# Side-chain changes in a minibinder against NADPH-dependent 7-cyano-7-deazaguanine reductase

The binder covered one helix of the target, together with the strands and loops beside it. The target was a bacterial NADPH-dependent 7-cyano-7-deazaguanine reductase, and the binder was a 68-residue minibinder with two helices and a C-terminal loop.

Target sequence: MTENLYKTDGTIDHFENRFPGREYEIEFQAPEFTSVCPMTGQPDFGTLTITYSPGARCIELRSFKYYLQTFRNRGIFYEDVVNTVLDDIVAAIAPRWAMVTGEFHTRGGISARVTATYPDEQTP

Starting binder sequence: SAEEQWEAIRRAFMRRYRALRRALRQVPGFSPEAREIRRELREAMRAYRKEMREFYRENREKYPYAAQ

Here is the predicted structure of the unmutated complex.
């Protein structure tokens, strides 16, 4: 029996930040994000933008693509999507800071923009 | 080593975090159960942030901008 080489657990992989003595940010977009609205059963479509400053590790983008695909059939409100993706990024790489912005369209012409940031409170 | 310490902190947290995320997907989104799991997630994330800030502070020669 041949193992499926495309099998993935949908986790965010990471790799060493080779410039840890430098403050810099990384931004990328996922313009074809989709998940399912729990109330209507219909898809939500949007663009996710991720911006972060790495500490010890950077996000490995191939794994992140597959991670986002795990939402495709998941019933989740888009506000929860943005906050969940932020939390998963923080869990995976412990960045200096991160921001996730989602821009979503719903039927009827209303659109929504949701932003979540880490850290979300100031500490000394 | 610093790298081993970083991985150990993350690994310990990730076990709890993934369990809580899995549990959250198994309950209705506005249920009392979901509300309690979200509370536990917030507490776990606060503890993780605190521990990682201390790690970065202790290793500021290597990570001078990460301890905030």
């Amino acid at each position: 029996m041949t193992e499926n080489l495309y099998k993935t657990d949908g986790t965010i992989d990471h790799f060493e930040n080779r410039f840890p003595g430098r403050e810099y940010e990384i931004e990328f977009q996922a313009p074809e994000f989709t998940s399912v609205c729990p109330m209507t059963g219909q898809p939500d479509f949007g663009t996710l933008t991720i911006t972060y400053s790495p500490g010890a590790r950077c996000i490995e983008l191939r794994s992140f693509k597959y991670y986002l695909q795990t939402f495709r059939n998941r019933g989740i409100f888009y506000e929860d999507v943005v906050n969940t993706v932020l939390d998963d990024i923080v869990a995976a790489i412990a960045p200096r800071w991160a921001m996730v912005t989602g821009e979503f369209h719903t039927r009827g012409g209303i659109s929504a923009r949701v932003t979540a940031t880490y850290p979300d409170e100031q500490t000394p | 080593s610093a790298e081993e310490q970083w991985e150990a902190i993350r690994r310990a947290f990730m076990r709890r975090y993934r369990a809580l995320r899995r549990a959250l997907r198994q309950v209705p989104g506005f249920s009392p159960e979901a509300r309690e799991i979200r509370r536990e997630l917030r507490e776990a994330m606060r503890a993780y942030r605190k521990e990682m800030r201390e790690f970065y502070r202790e290793n500021r020669e290597k990570y001078p901008y990460a301890a905030q």

All structures and binding outcomes were computed predictions, unsupported by any experiment. At each step, a script made one or more changes to the best binder so far, called the incumbent.

Step 1. R25K changed a helix 1 arginine that lay against target R74 despite their like charges. For this change, the model expected binding to fall sharply, and the starting design stayed. The variant could not be placed reliably on the target, and the contacts did not explain so large an effect from a charge-preserving change.

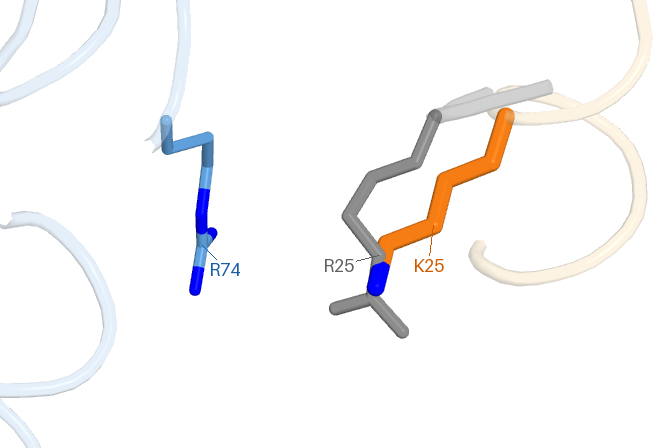
R25K is shown near target R74, with the old side chain gray, the new one orange and the target blue. Throughout, dashed lines are the polar contacts of just the one model drawn; only those that persist from model to model count as bonds in the text.

Step 2. M14F replaced a helix 1 methionine resting on target A91, and Y63I replaced a loop tyrosine covering target P20, G55 and A56. Together they were predicted to hurt binding badly and were dropped. No dependable bound arrangement emerged. Crowding at position 14 or loss of the flat ring at 63 could have been responsible.

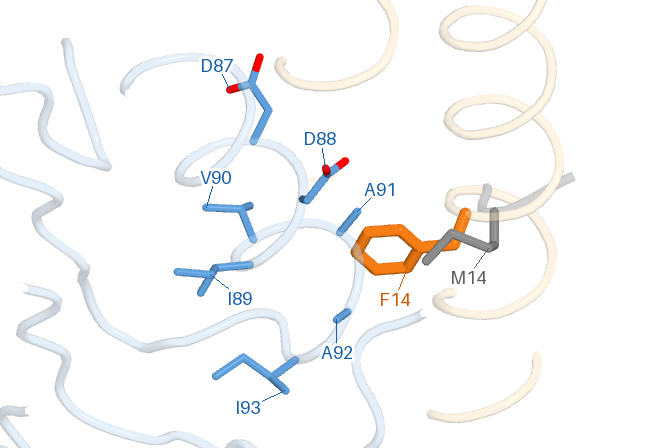
M14F is overlaid on the incumbent's pose beside target D87 through I93.

Step 3. W6I, M14V, R21T and R49H were made together. W6 had touched target H14, A56, R57, I93 and A94, and M14 had touched target A91. R21 had met target T84 and formed a salt bridge with D87, while R49 lay on target Y118 and P119. The substitutions greatly reduced predicted affinity and were discarded. The binder's position became uncertain, perhaps because shorter side chains no longer reached their partners.

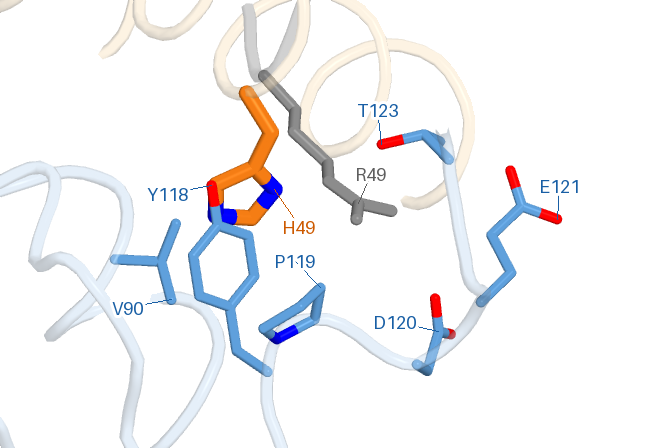
R49H is overlaid on the incumbent's pose near target V90, Y118 and P119.

Step 4. R53Y changed a helix 2 residue that had no lasting contact with the target. In predicted binding, the variant outperformed the incumbent and replaced it. Y53 made no steady contact either, but binder Y48 gained packing against target V90, and binder A66 against target R96. The benefit was presumably indirect, perhaps through the seating of helix 2.

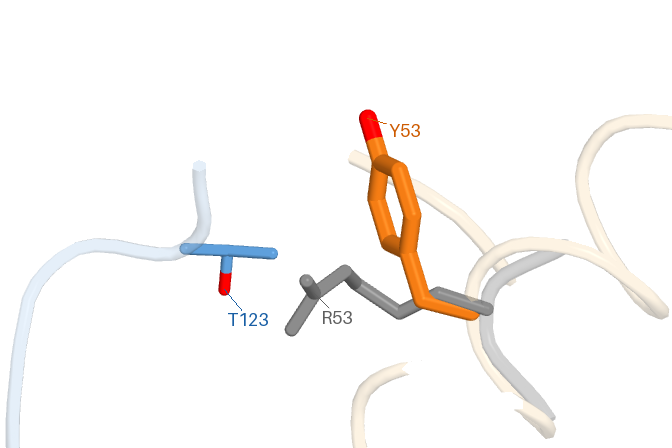
R53Y is shown with target T123.

Step 5. R10Y and R21K altered two helix 1 arginines, the first resting on target A92 and the second touching target T84 and pairing with D87. For this pair, the model expected binding to fall steeply, and the incumbent stood. No reliable complex was obtained. Lysine may have reproduced the arginine's salt bridge poorly, but this step could not separate the two changes.

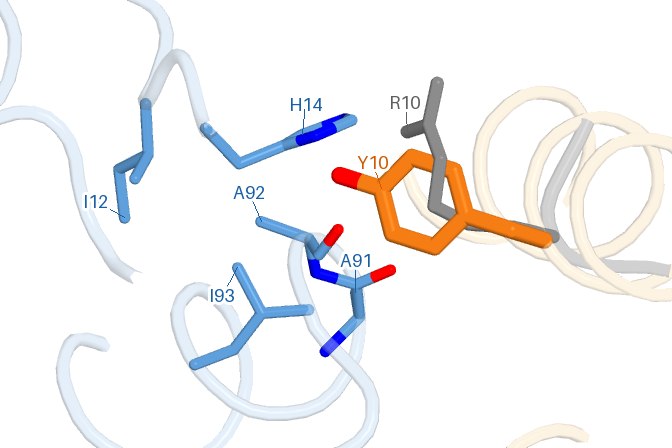
R10Y is overlaid on the incumbent's pose near target I12, H14 and A92.

Step 6. E3A, E7D, R10Y and A12P all fell in helix 1. E3 had sat near the like-charged target E16, E7 had grazed target H14, R10 had rested on target A92, and A12 had no regular partner. The set was predicted to help binding and was carried forward. D7 formed a salt bridge with target R57, Y10 lay against target H14 and A92, and A3 just reached R57. Binder R18, R21 and M45 gained contacts with target T11, D88 and A91, respectively. Binder W6 lost target A94, and Y17 lost its packing on target D87 and its hydrogen bond to the D88 backbone. Better charge matching and added ring packing plausibly outweighed these losses and any helix strain from proline. Because R10Y was accommodated here, R21K became the likelier cause of the result in step 5.

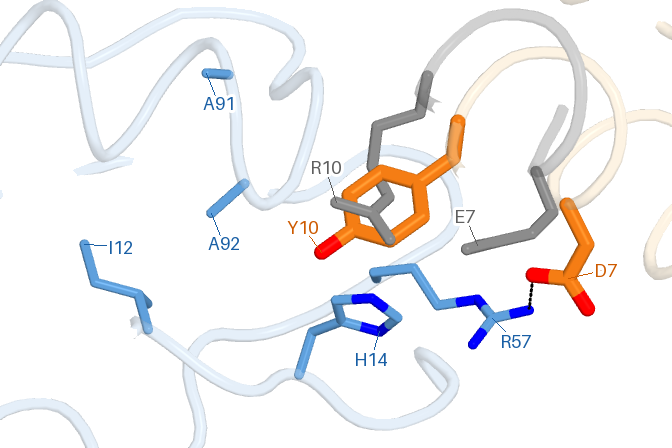
R10Y and E7D are shown with target H14, R57 and A92.

Step 7. M52F changed a helix 2 residue lying on target A94. Y65L changed a loop residue that touched target E23 and R96 and made a backbone hydrogen bond to R96. The substitutions reduced predicted affinity and were not kept. Both new residues retained these contacts, and L65 added target R22. Elsewhere, despite gains at binder Y17 and M45, binder D7, K62 and Y63 lost contacts with target R57, P20 and G55, respectively, suggesting a less favorable seating.

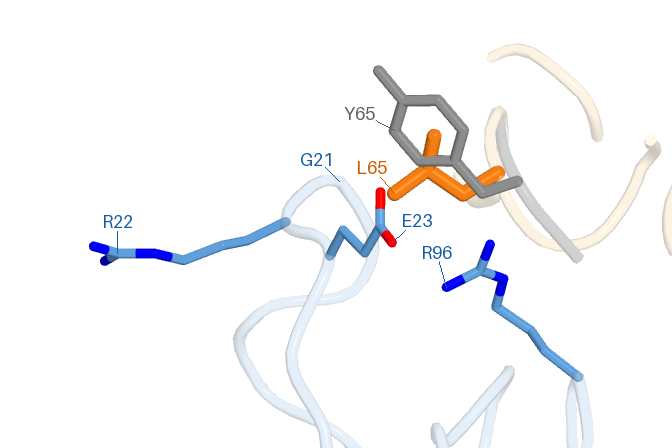
Y65L is shown with target G21, R22, E23 and R96.

Step 8. Y48F changed a helix 2 tyrosine that lay on target A91 and hydrogen-bonded to its backbone, while A66W enlarged a loop residue touching target R96. In the prediction, the pair fell far short of the incumbent and was rejected. F48 touched target A91 and A94 but lacked the hydrogen bond, and W66 lay on target P95 and R96. Binder Y56 and Y65 also gained packing. The missing hydroxyl was a plausible cause, although the tryptophan's bulk could not be excluded.

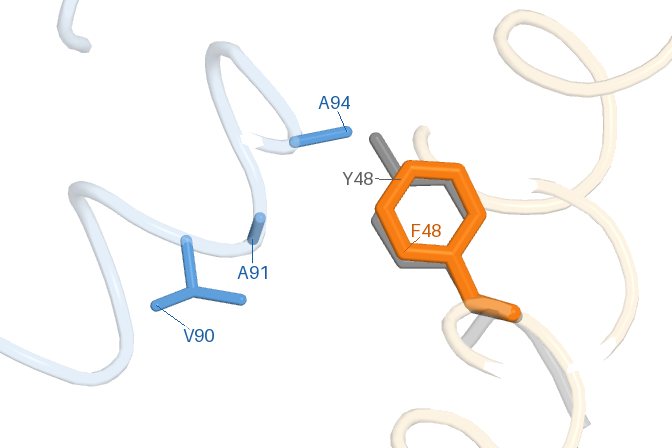
Y48F is shown with target V90, A91 and A94.

Step 9. E36R reversed the charge of a helix 2 residue with no steady target partner. For E36R, the model expected binding to hold about level, and the incumbent was retained. The arginine also stayed clear of the target, which probably explained why its charge mattered little.

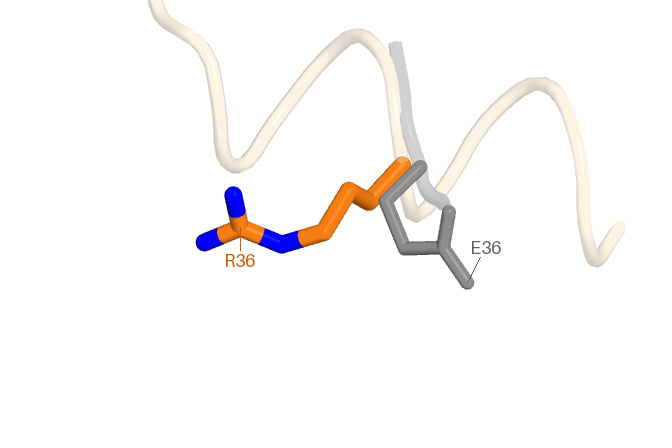
E36R is shown, with no target residue near enough to draw.

Step 10. D7G, Y17F, Y56F and Q68E were combined. D7 had paired with target R57, and Y17, on helix 1, had touched target D88 and A91 and hydrogen-bonded to D88. Y56, on helix 2, had lain on target G55 and bonded to the backbone of A56 and A94, while the terminal Q68 had brushed target R96 and P119. The combination was predicted to hurt binding severely and was dropped. It gave no trustworthy pose, possibly because a salt bridge and both hydrogen-bonding hydroxyls were removed at once.

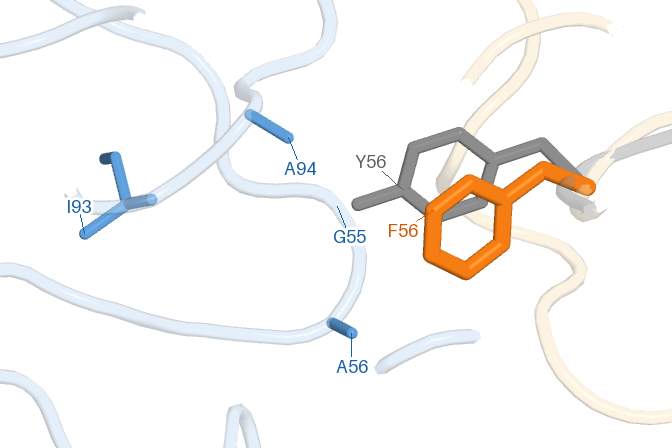
Y56F is overlaid on the incumbent's pose near target G55, A56, I93 and A94.

Step 11. R49L and E58R changed helix 2, where R49 had touched target Y118 and P124 and E58 had no lasting contact. The substitutions enhanced predicted affinity, and the variant became the incumbent. L49 settled against target V90 and Y118, while R58 found no steady partner. Binder Y17 gained a hydrogen bond to the backbone of target D87, and binder Y56 gained packing on target A56. Leucine probably suited the nonpolar valine and tyrosine ring better than arginine, although a contribution from E58R remained possible.

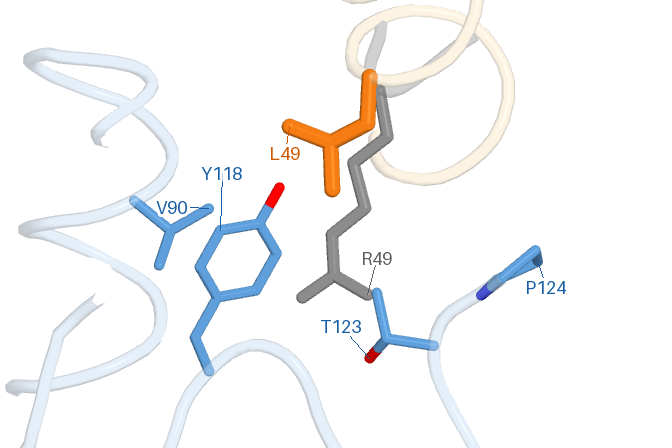
R49L is shown with target V90, Y118, T123 and P124.

Step 12. R25E reversed the charge lying against target R74, and A66Q lengthened a loop residue that only grazed target R96. In computed binding, the pair roughly matched the incumbent and was not adopted. E25 formed a salt bridge with R74, while Q66 lay on R96 and hydrogen-bonded to the backbone of target A94, P95 and R96. These contacts did not explain the lack of gain, though exposed polar groups often give up comparable interactions with water.

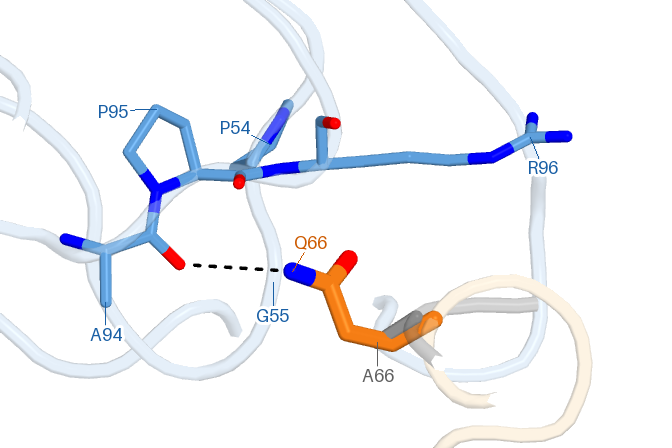
A66Q is shown with target A94, P95 and R96.

Step 13. A44L enlarged a helix 2 alanine that made no regular target contact. For this change, the model expected binding to stay about the same, so alanine was kept. Leucine found no partner either, and its extra nonpolar surface apparently added nothing to the interface.

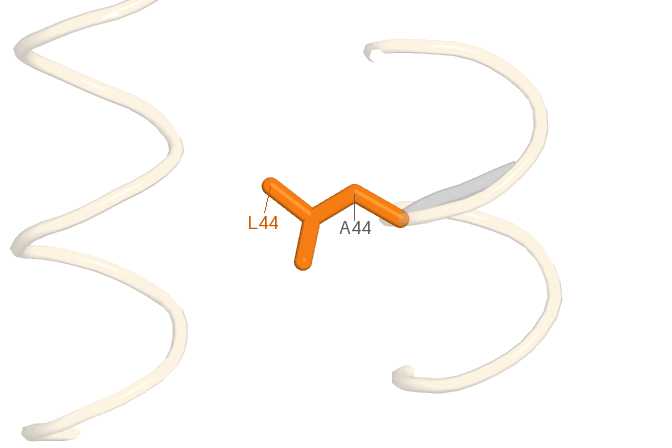
A44L is shown, with no target residue within drawing range.

Step 14. Y10S, L49F, P64Q and Y65D spanned both helices and the terminal loop. Y10 had touched target H14 and A92, and L49 target V90 and Y118. P64 had rested on target G21, and Y65 on target G21, E23 and R96. These changes were predicted to do great harm to binding and were discarded. The model could not settle on a complex. Replacing rings with polar side chains probably cost packing, and phenylalanine may have crowded position 49.

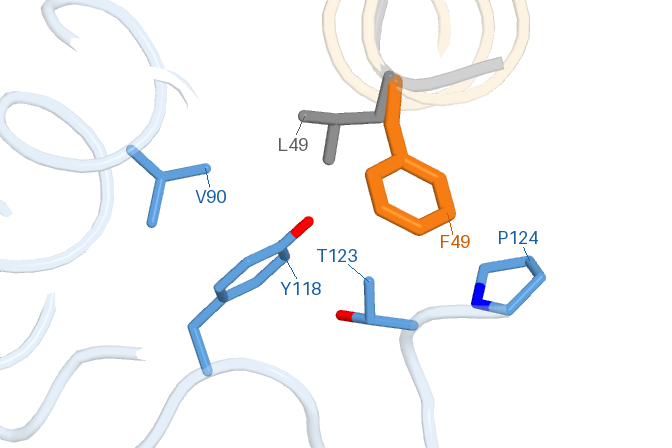
L49F is overlaid on the incumbent's pose near target V90 and Y118.

Step 15. R21M replaced the arginine bridging target D87 and D88. K62S replaced a lysine at the end of helix 2 that paired with target E16 and lay on P20. The substitutions reduced predicted affinity, leaving the incumbent in place. M21 only brushed target D88, and S62 target P20 and G21. Binder Y17 also lost its bond to the target D87 backbone, and binder R25 its packing on target R74. The lost salt bridges were the likely cause, with each position's share unresolved.

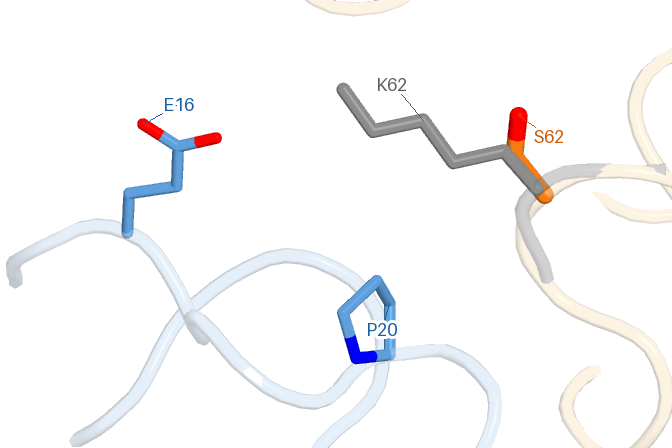
K62S is shown with target E16 and P20.

Step 16. Y56R and K62R both lay in helix 2. Y56 had covered target G55 and A56 and hydrogen-bonded to the backbone of A56 and A94, while K62 had engaged target E16 and P20. In the model, the variant underperformed the incumbent by a wide margin and was rejected. R62 kept the salt bridge to E16, but R56 made only glancing contact with A94. Binder D7, Y63 and Y65 lost contacts with target R57, G55 and R96, respectively. This pattern suggested that losing the tyrosine was the larger cost.

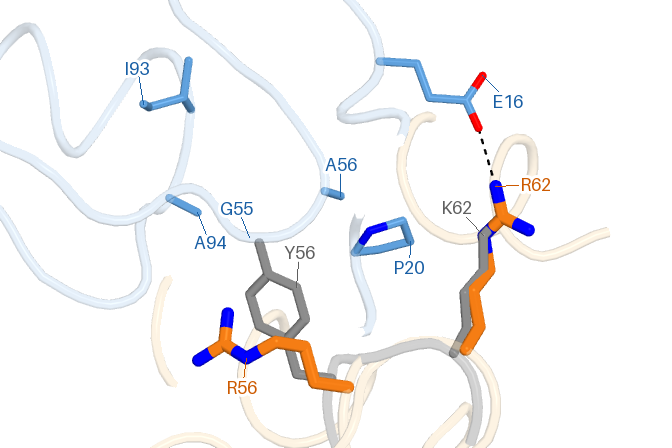
Y56R and K62R are shown with target E16, P20, G55, A56 and A94.

Step 17. Q5E added a negative charge at a helix 1 position without a steady target contact. For Q5E, the model expected binding to hold roughly steady, and the change was not retained. The glutamate likewise had no partner, consistent with a position outside the interface.

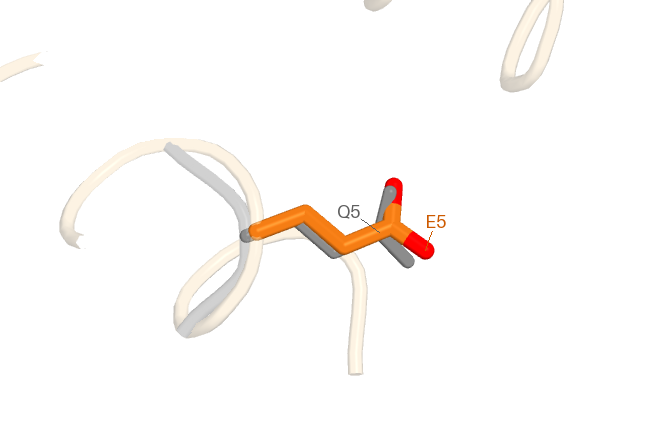
Q5E is shown, with no target residue close enough to appear.

The best design overall came from step 11 and carried E3A, E7D, R10Y, A12P, R49L, R53Y and E58R. Its predicted binding was far better than that of the starting design, and its interface was modelled with confidence.

Final binder sequence: SAAEQWDAIYRPFMRRYRALRRALRQVPGFSPEAREIRRELREAMRAYLKEMYEFYRRNREKYPYAAQ

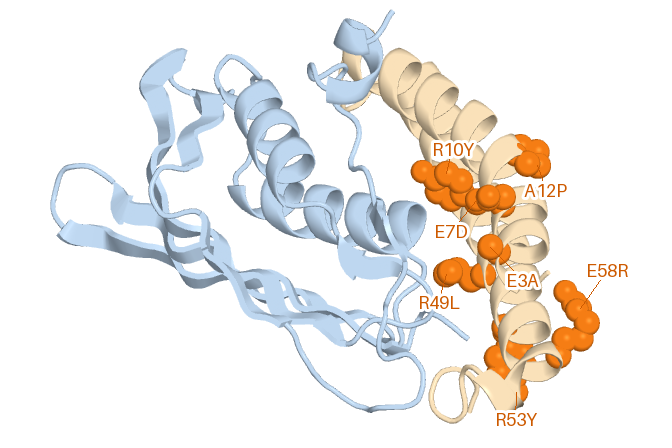
The final complex is shown with the target pale blue, the binder pale orange and the side chains that differ from the start as orange spheres.

The predictions favored nonpolar cover over target V90 to A94 and the neighboring H14 and Y118. The binder supplied this with aromatic rings at 6, 10 and 13, methionines at 14, 45 and 52, and leucine at 49. Binder tyrosines 17, 48 and 56 combined packing with hydrogen bonds, largely to the target backbone, while binder Y63, P64 and Y65 covered the target loops around P20 and G55. Around this core, the favored designs matched charges, with binder D7 against target R57, binder R21 against target D87 and D88, and binder K62 against target E16.

Most of these preferences were inferred from grouped changes. Within that limit, the predictions argued against removing the hydrogen-bonding tyrosine hydroxyls, shrinking the interface aromatics, replacing binder R21, or placing phenylalanine at 14, 49 or 52. Lysine at 25 was strongly disfavored on its own, for no evident reason. Extra polar contacts at 25 and 66 brought no clear predicted gain, nor did the changes away from the interface at 5, 36 and 44, although tyrosine at 53 was favored without any steady contact of its own.